Interviewer: A phenylalanine stands out at this site on the 50S ribosomal protein L7ae from Bacillaceae, an aromatic ring beside a helix bearing leucines and charged side chains. Here are the sequences.

Target: MTQKQLNLLGLMQRAGRLTTGEELVVKSVQSGKAAAVVLAEDAGDAVKKKVTDKCRYYNVPVVQAGSREDLGAAVGKEMRVTLAILDEGFAKAFLKLSEGQESS

Starting binder: SDEEEEDELFELAMRIIALADKVLPDPTELIKEIASVLLKILKKFPSMSSRKRQKFFKILREMISALKKGDPNVKKDMKKYLKKLKKKLKQ

A model of the two together, with the target as the first chain:
């Protein structure tokens, strides 16, 4: 995960535009509040599958980016396996940074 | 140089948040407002003219300077800078 991606997540957290925690992220996807979901690259396979399947079902973009430590640091926590971005404009901005990192 | 200016914007934004966390006496509500305005600037930055970008940089650098001083009026100063930033975003 790039420093720009980490900084953008940190700003979103401070602005109240992120949700974190697997259960809360899934709830935000199901309720239509999540505009995108970020999964840590080193999250367990079961968690990745569960979250990815939920996002697919509800048509919410999901991207794997960073480690659990990266996501935790971005939100001022120890480790986080997943985050939900609650604003479409900011979700598009984050996804754009992720595309610039890797596209295939 | 658009990439360099975007990098500078991110750097200034993160410095402002870090300093505000450290210096402001009641950081929760004010820092949330500062972060929200910084995000709006970041979102609109690619479409801004070079002249408008430089005006935002000036205000952000003044915010950093005020936070580094840490005068008793810093909370009032941050609210004043936020008003300036919001006005500039509408122009």
């Amino acid at each position: 995960m790039t420093q720009k991606q980490l900084n953008l997540l940190g700003l979103m957290q401070r602005a109240g535009r992120l949700t974190t925690g697997e259960e809360l992220v899934v709830k935000s996807v199901q309720s239509g509040k999540a505009a995108a979901v970020v999964l840590a690259e080193d999250a367990g396979d079961a968690v990745k599958k569960k979250v990815t399947d939920k996002c697919r079902y509800y048509n919410v973009p999901v991207v794997q980016a960073g480690s659990r430590e990266d996501l935790g640091a971005a939100v001022g926590k120890e480790m986080r396996v997943t985050l939900a971005i609650l604003d479409e404009g900011f979700a598009k901005a984050f996804l754009k940074l992720s595309e610039g990192q890797e596209s295939s | 140089s658009d990439e360099e200016e975007e990098d500078e914007l991110f750097e200034l934004a993160m410095r402002i948040i870090a300093l505000a966390d450290k210096v402001l006496p009641d950081p929760t509500e004010l820092i949330k407002e500062i972060a929200s305005v910084l995000l709006k600037i970041l979102k609109k930055f690619p479409s801004m003219s070079s002249r408008k970008r430089q005006k935002f940089f000036k205000i952000l650098r003044e915010m950093i300077s005020a936070l580094k001083k840490g005068d008793p009026n810093v909370k009032k100063d941050m609210k004043k800078y936020l008003k300036k930033l919001k006005k500039k975003l509408k122009q």

How do they meet?

Designer: All structures here are models, so every effect on binding is computed rather than measured. The binder's first helix lies along target Lys4, Asn7, Leu8, Leu11 and Arg14. Its second covers Leu11, Met12, Arg14, Ala15 and that ring, Phe90. Each design is compared with the best so far, the incumbent.

Interviewer: Binder Lys43, in the second helix, rests against target Phe90. Verdict on K43G?

Designer: Predicted to be neutral, so the incumbent stays. Glycine only grazes Phe90, and the salt bridge from binder Glu6 to target Lys4 disappears. The lysine apparently contributes little.

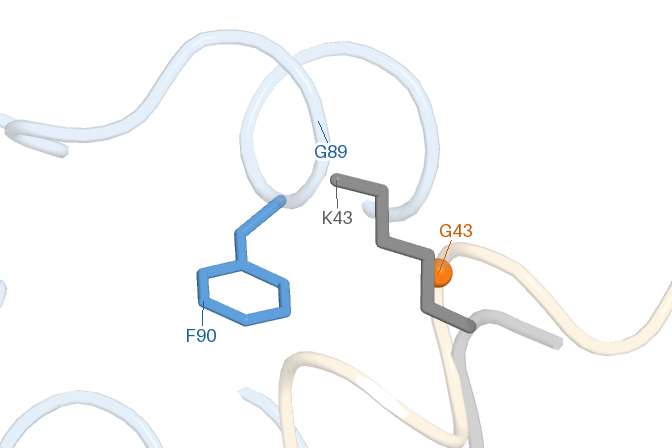
K43G near target Gly89 and Phe90, with the old side chain gray, the new one orange and target residues blue. Here and below, any dashes link polar atoms that lie close in one sampled model; the discussion ignores those that don't recur across predictions.

Interviewer: Binder Glu3, in the first helix, just brushes target Lys4. Does E3L strengthen the binder's hold?

Designer: No, predicted binding stays roughly where it was. Leucine finds no lasting partner, and binder Glu6, Phe10 and Met14 lose contacts with target Lys4, Asn7 and Leu11, respectively. A hydrophobic group seems to have little to cover here.

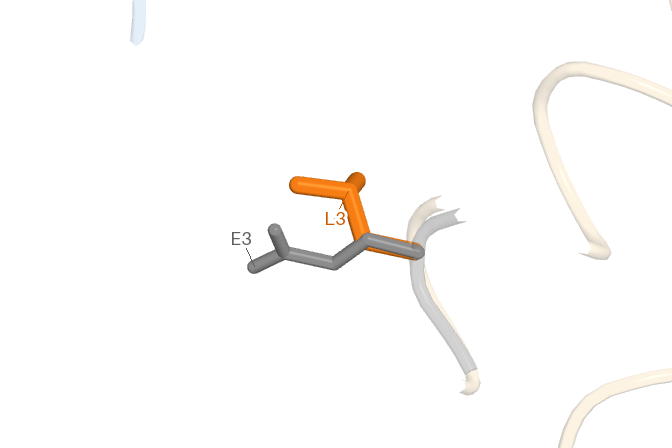
E3L, with the old binder laid onto the new pose and no target residue close enough to draw.

Interviewer: Binder Ala35, in the second helix, sits against target Arg14 and Ala15. Imagine the incumbent with only A35W. How would affinity compare?

Designer: Far lower, by prediction. The variant has no reliable bound arrangement, so its contacts cannot be read. Tryptophan probably cannot fit where a methyl group lies so close to the target.

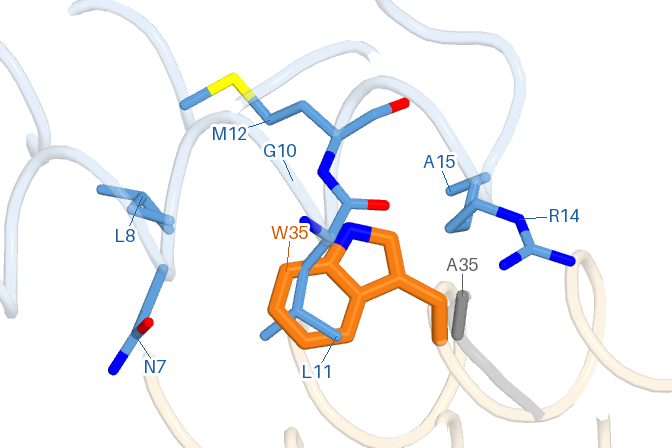
A35W laid onto the earlier design's pose, with target residues including Leu11, Arg14 and Ala15.

Interviewer: And the verdict on A35K, replacing that same methyl beside target Arg14 and Ala15?

Designer: Strongly detrimental in the model, again without a trustworthy pose. Lysine brings positive charge near Arg14, but the simpler inference, covering both mutations, is lack of room.

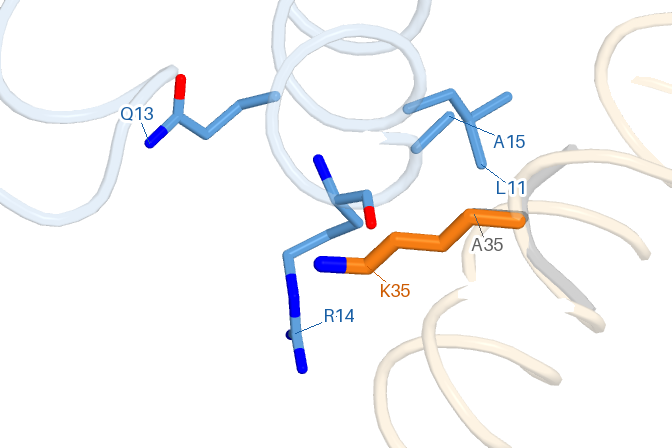
A35K laid onto the earlier design's pose, near target Leu11, Gln13, Arg14 and Ala15.

Interviewer: One turn along, binder Leu39 touches target Leu11, Met12 and Phe90. Does L39G tighten binding?

Designer: No, predicted binding gets weaker. Glycine merely skims target Gly89 and Phe90. Binder Ile31 picks up target Arg14 and Ala35 picks up Leu11, while the Glu6 salt bridge and Phe10's contact with target Asn7 go. Removing leucine likely leaves a hydrophobic hollow unfilled.

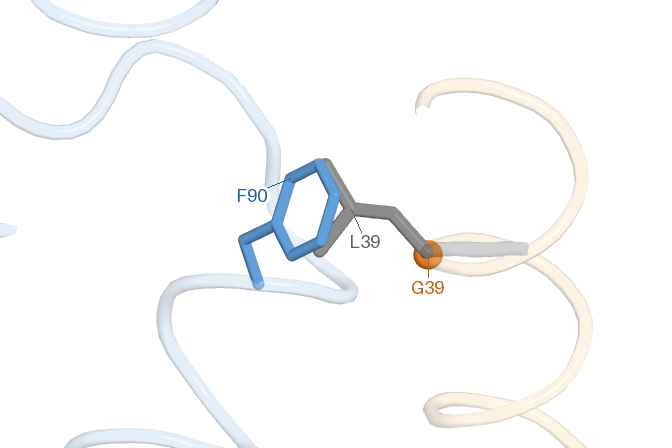
L39G near target Phe90, with the old binder laid onto the new pose.

Interviewer: Binder Lys32, also in the second helix, leans on target Ala15. How would a version with only K32L compare?

Designer: Its expected affinity is far lower, and no dependable pose emerges. The old contact does not explain so large a loss. Perhaps this spot needs a flexible side chain with a charged tip.

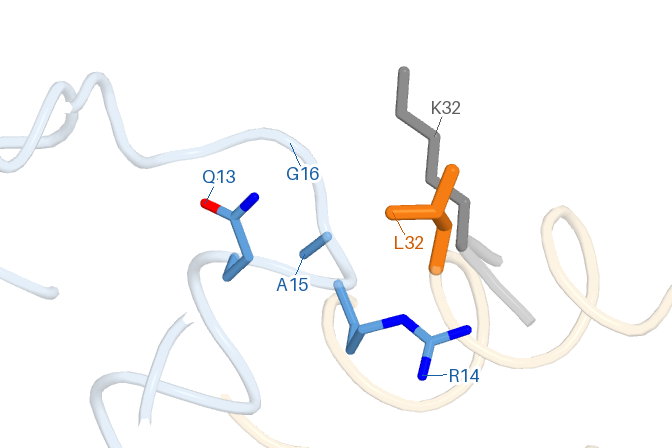
K32L laid onto the earlier design's pose, near target Gln13, Arg14, Ala15 and Gly16.

Interviewer: In the first helix, binder Phe10 lies against target Lys4, Asn7 and Leu8. Verdict on F10M?

Designer: Beneficial, by prediction, and it becomes the incumbent. Methionine keeps Asn7 and Leu8 but lets go of Lys4. The gain comes without a new partner, so a flexible chain may simply fit this surface better than a rigid ring.

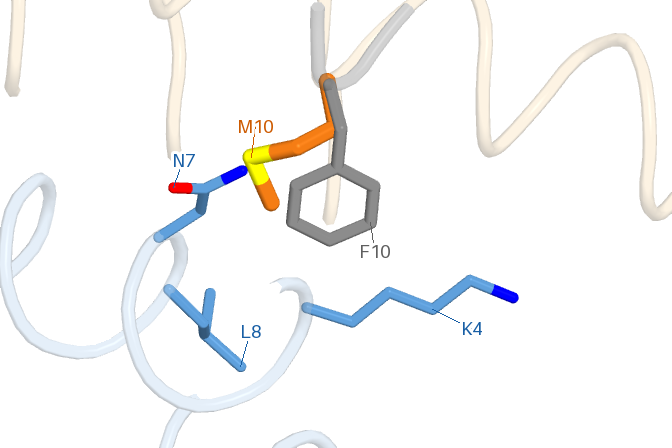
F10M beside target Lys4, Asn7 and Leu8.

Interviewer: With Met10 in place, binder Leu39 contacts target Leu11, Met12, Ala15 and Phe90. Does L39S improve the hold?

Designer: No, modelled binding gets much weaker, and the binder shifts. Serine touches Phe90 and hydrogen-bonds to target Asp87. Binder Glu6 gains a salt bridge to target Lys96, Ile31 reaches Arg14, and Ala35 trades Arg14 for Phe90, while binder Met10 loses Asn7 and Lys43 loses Phe90. The new polar contacts seem a poor substitute for buried leucine.

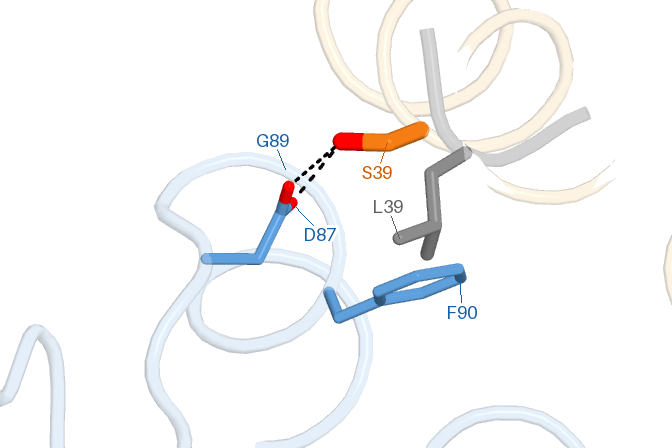
L39S near target Asp87, Gly89 and Phe90, with the old binder laid onto the new pose.

Interviewer: Binder Met14, in the first helix, rests on target Asn7. Suppose only M14T differs. What happens to affinity?

Designer: It is predicted to fall. Threonine hardly reaches Asn7. Being short and branched near the backbone, it probably cannot follow the surface as methionine does.

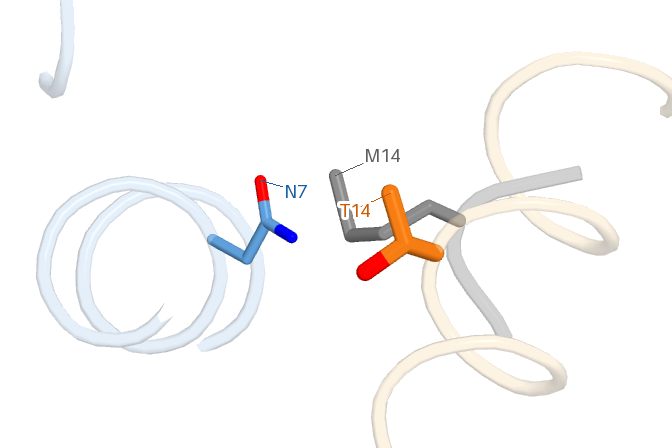
M14T beside target Asn7.

Interviewer: Then the verdict on M14Y, in place of that methionine against target Asn7?

Designer: Detrimental, the prediction says. Tyrosine keeps the Asn7 contact, and binder Ala13 gains one with target Leu11, so the contacts do not account for the drop. Together with threonine, it suggests that methionine's shape and flexibility matter more than reach alone.

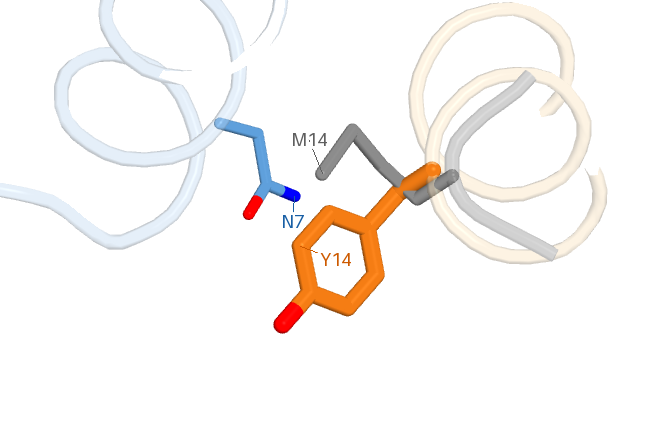
M14Y beside target Asn7.

Interviewer: Back to binder Leu39, among target Leu11, Met12, Ala15 and Phe90. Does L39V strengthen binding?

Designer: No, it is predicted to weaken it greatly. Valine retains Leu11 and Phe90 but loses Met12 and Ala15. Being hydrophobic is apparently not enough: glycine, serine and valine all lack leucine's length.

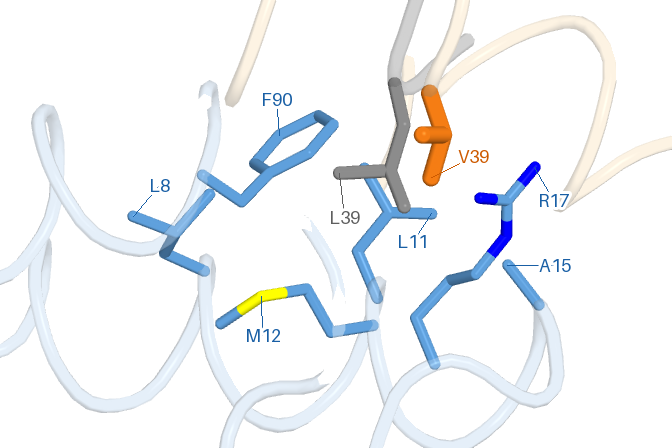
L39V among target Leu8, Leu11, Met12, Ala15, Arg17 and Phe90.

Interviewer: Binder Ser36, in the second helix, only grazes target Ala15 and Arg17. Picture the incumbent with S36V alone. How does it compare?

Designer: Comparable predicted affinity, so it is not kept. Valine settles against Ala15, but that small contact seems to add little.

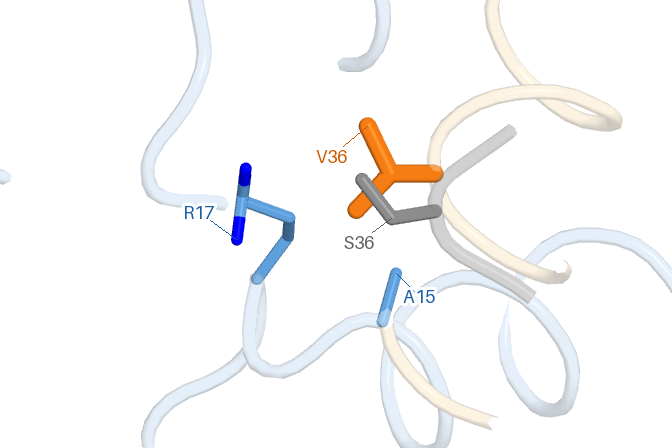
S36V near target Ala15 and Arg17.

Interviewer: Verdict on S36Y, for the same serine at the fringe of target Ala15 and Arg17?

Designer: Predicted to be beneficial, and it joins F10M in the incumbent. Tyrosine lies against Ala15, Arg17 and Phe90. Its ring likely spans a gap that valine cannot, and aromatic faces are good partners for both arginine and phenylalanine.

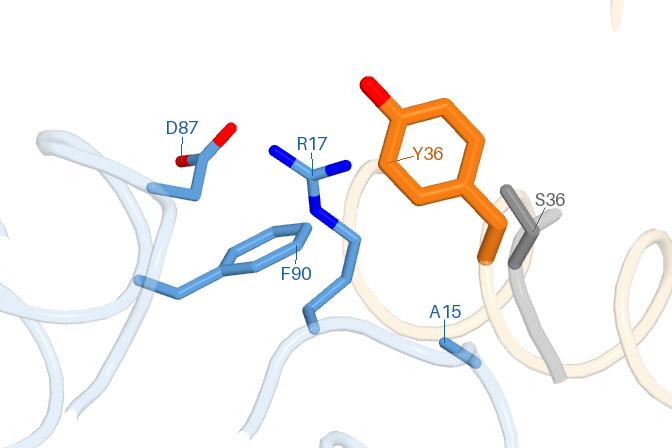
S36Y with target Ala15, Arg17, Asp87 and Phe90.

Interviewer: Binder Ile17, in the first helix, touches target Leu11. Does I17W give a firmer hold?

Designer: No, computed binding is far weaker, with no credible placement of the binder. The bulky indole probably crowds the target helix and keeps the surfaces apart.

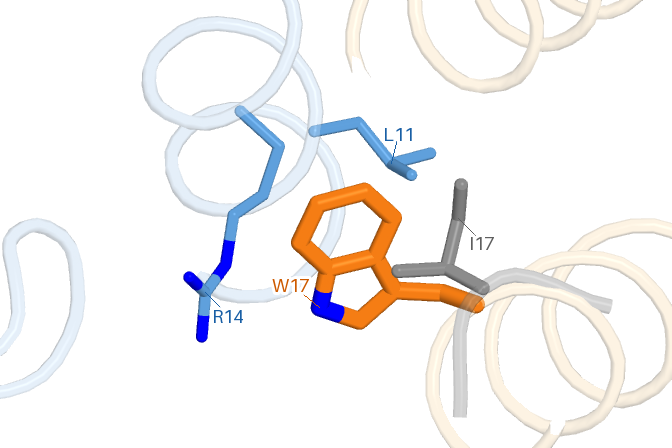
I17W laid onto the earlier design's pose, near target Leu11 and Arg14.

Interviewer: Binder Leu42, in the second helix, makes glancing contact with target Leu11. With only L42Y changed, where would affinity stand?

Designer: Roughly unchanged in the model, and the incumbent stays. Tyrosine meets target Leu8, and binder Met10 gains Leu11. There seems to be room for a ring, but no clear reward.

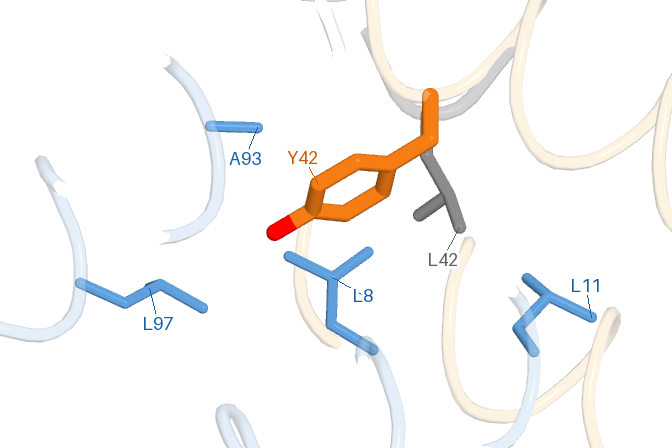
L42Y near target Leu8, Leu11, Ala93 and Leu97.

Interviewer: In the present incumbent, binder Lys43 lies against target Gly89. Verdict on K43V?

Designer: Beneficial, as predicted, and carried forward with F10M and S36Y. Valine sits against target Phe90, and binder Lys40 now touches that ring too. Since glycine was neutral in the starting binder, the gain plausibly comes from compact hydrophobic contact rather than from merely removing the charge.

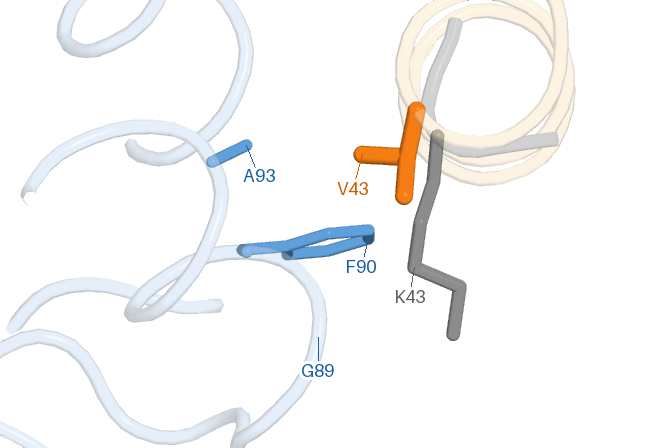
K43V beside target Gly89, Phe90 and Ala93.

Interviewer: Binder Phe56, in the third helix, has no persistent contact with the target. Does F56V strengthen binding?

Designer: No, expected binding is about the same, and the mutation is not kept. Valine makes no lasting contact either, consistent with a position outside the interface.

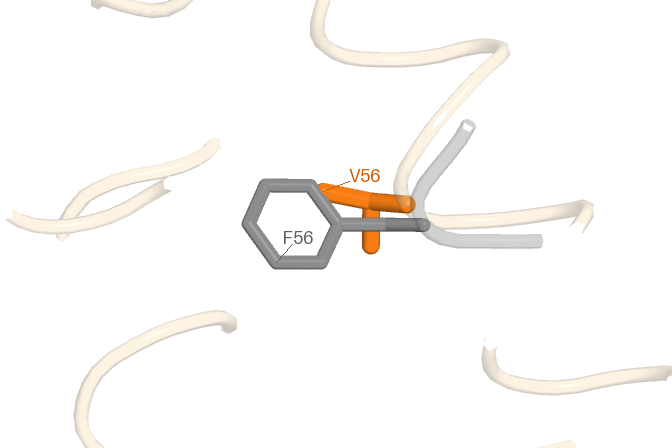
F56V, with no target residue close enough to draw.

Interviewer: Binder Lys32 still leans on target Ala15. Imagine K32R as the sole difference. How would affinity compare?

Designer: Comparable, by prediction, so lysine stays. Arginine keeps the Ala15 contact. Set beside the leucine result, this suggests a preference for a long, positively charged side chain, though the contacts do not show why.

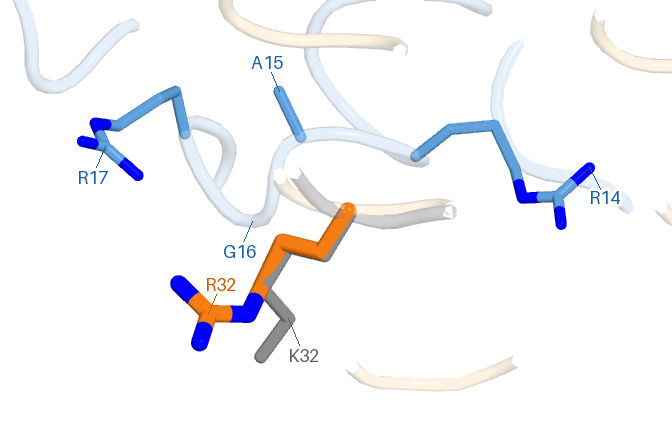
K32R near target Arg14, Ala15, Gly16 and Arg17.

Interviewer: Which design comes out best overall?

Designer: The one carrying F10M, S36Y and K43V. It is predicted to bind far better than the starting binder, with a confidently modelled interface.

Final binder: SDEEEEDELMELAMRIIALADKVLPDPTELIKEIAYVLLKILVKFPSMSSRKRQKFFKILREMISALKKGDPNVKKDMKKYLKKLKKKLKQ

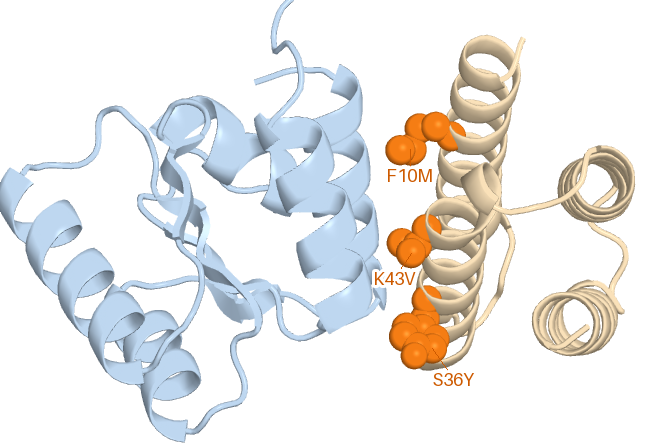
The whole final complex, with the target pale blue, the binder pale orange and side chains that differ from the start as orange spheres.

Interviewer: So what does this target want from a binder?

Designer: The predictions favor leucine at binder position 39, filling the patch formed by target Leu8, Leu11, Met12 and Phe90. Around it, they favor tyrosine at 36, spanning target Ala15, Arg17 and Phe90, and compact valine at 43 against Phe90, which binder Lys40 also touches. They favor flexible methionines at binder positions 10 and 14, along target Asn7, Leu8 and Leu11. Position 35 does best as alanine, and 32 as lysine or arginine.

At the edges of the final model, binder Glu3 and Asp7 form salt bridges with target Lys4, and binder Asp21 with target Arg14. Their worth is less certain, since neither aspartate is varied and replacing Glu3 changes little in the starting binder.

The predictions argue against shortening binder Leu39, putting large side chains at 35 or tryptophan at 17, using leucine at 32, and replacing Met14 with threonine or tyrosine. They favor side chains that fit the available space, with added hydrophobic contact around target Phe90.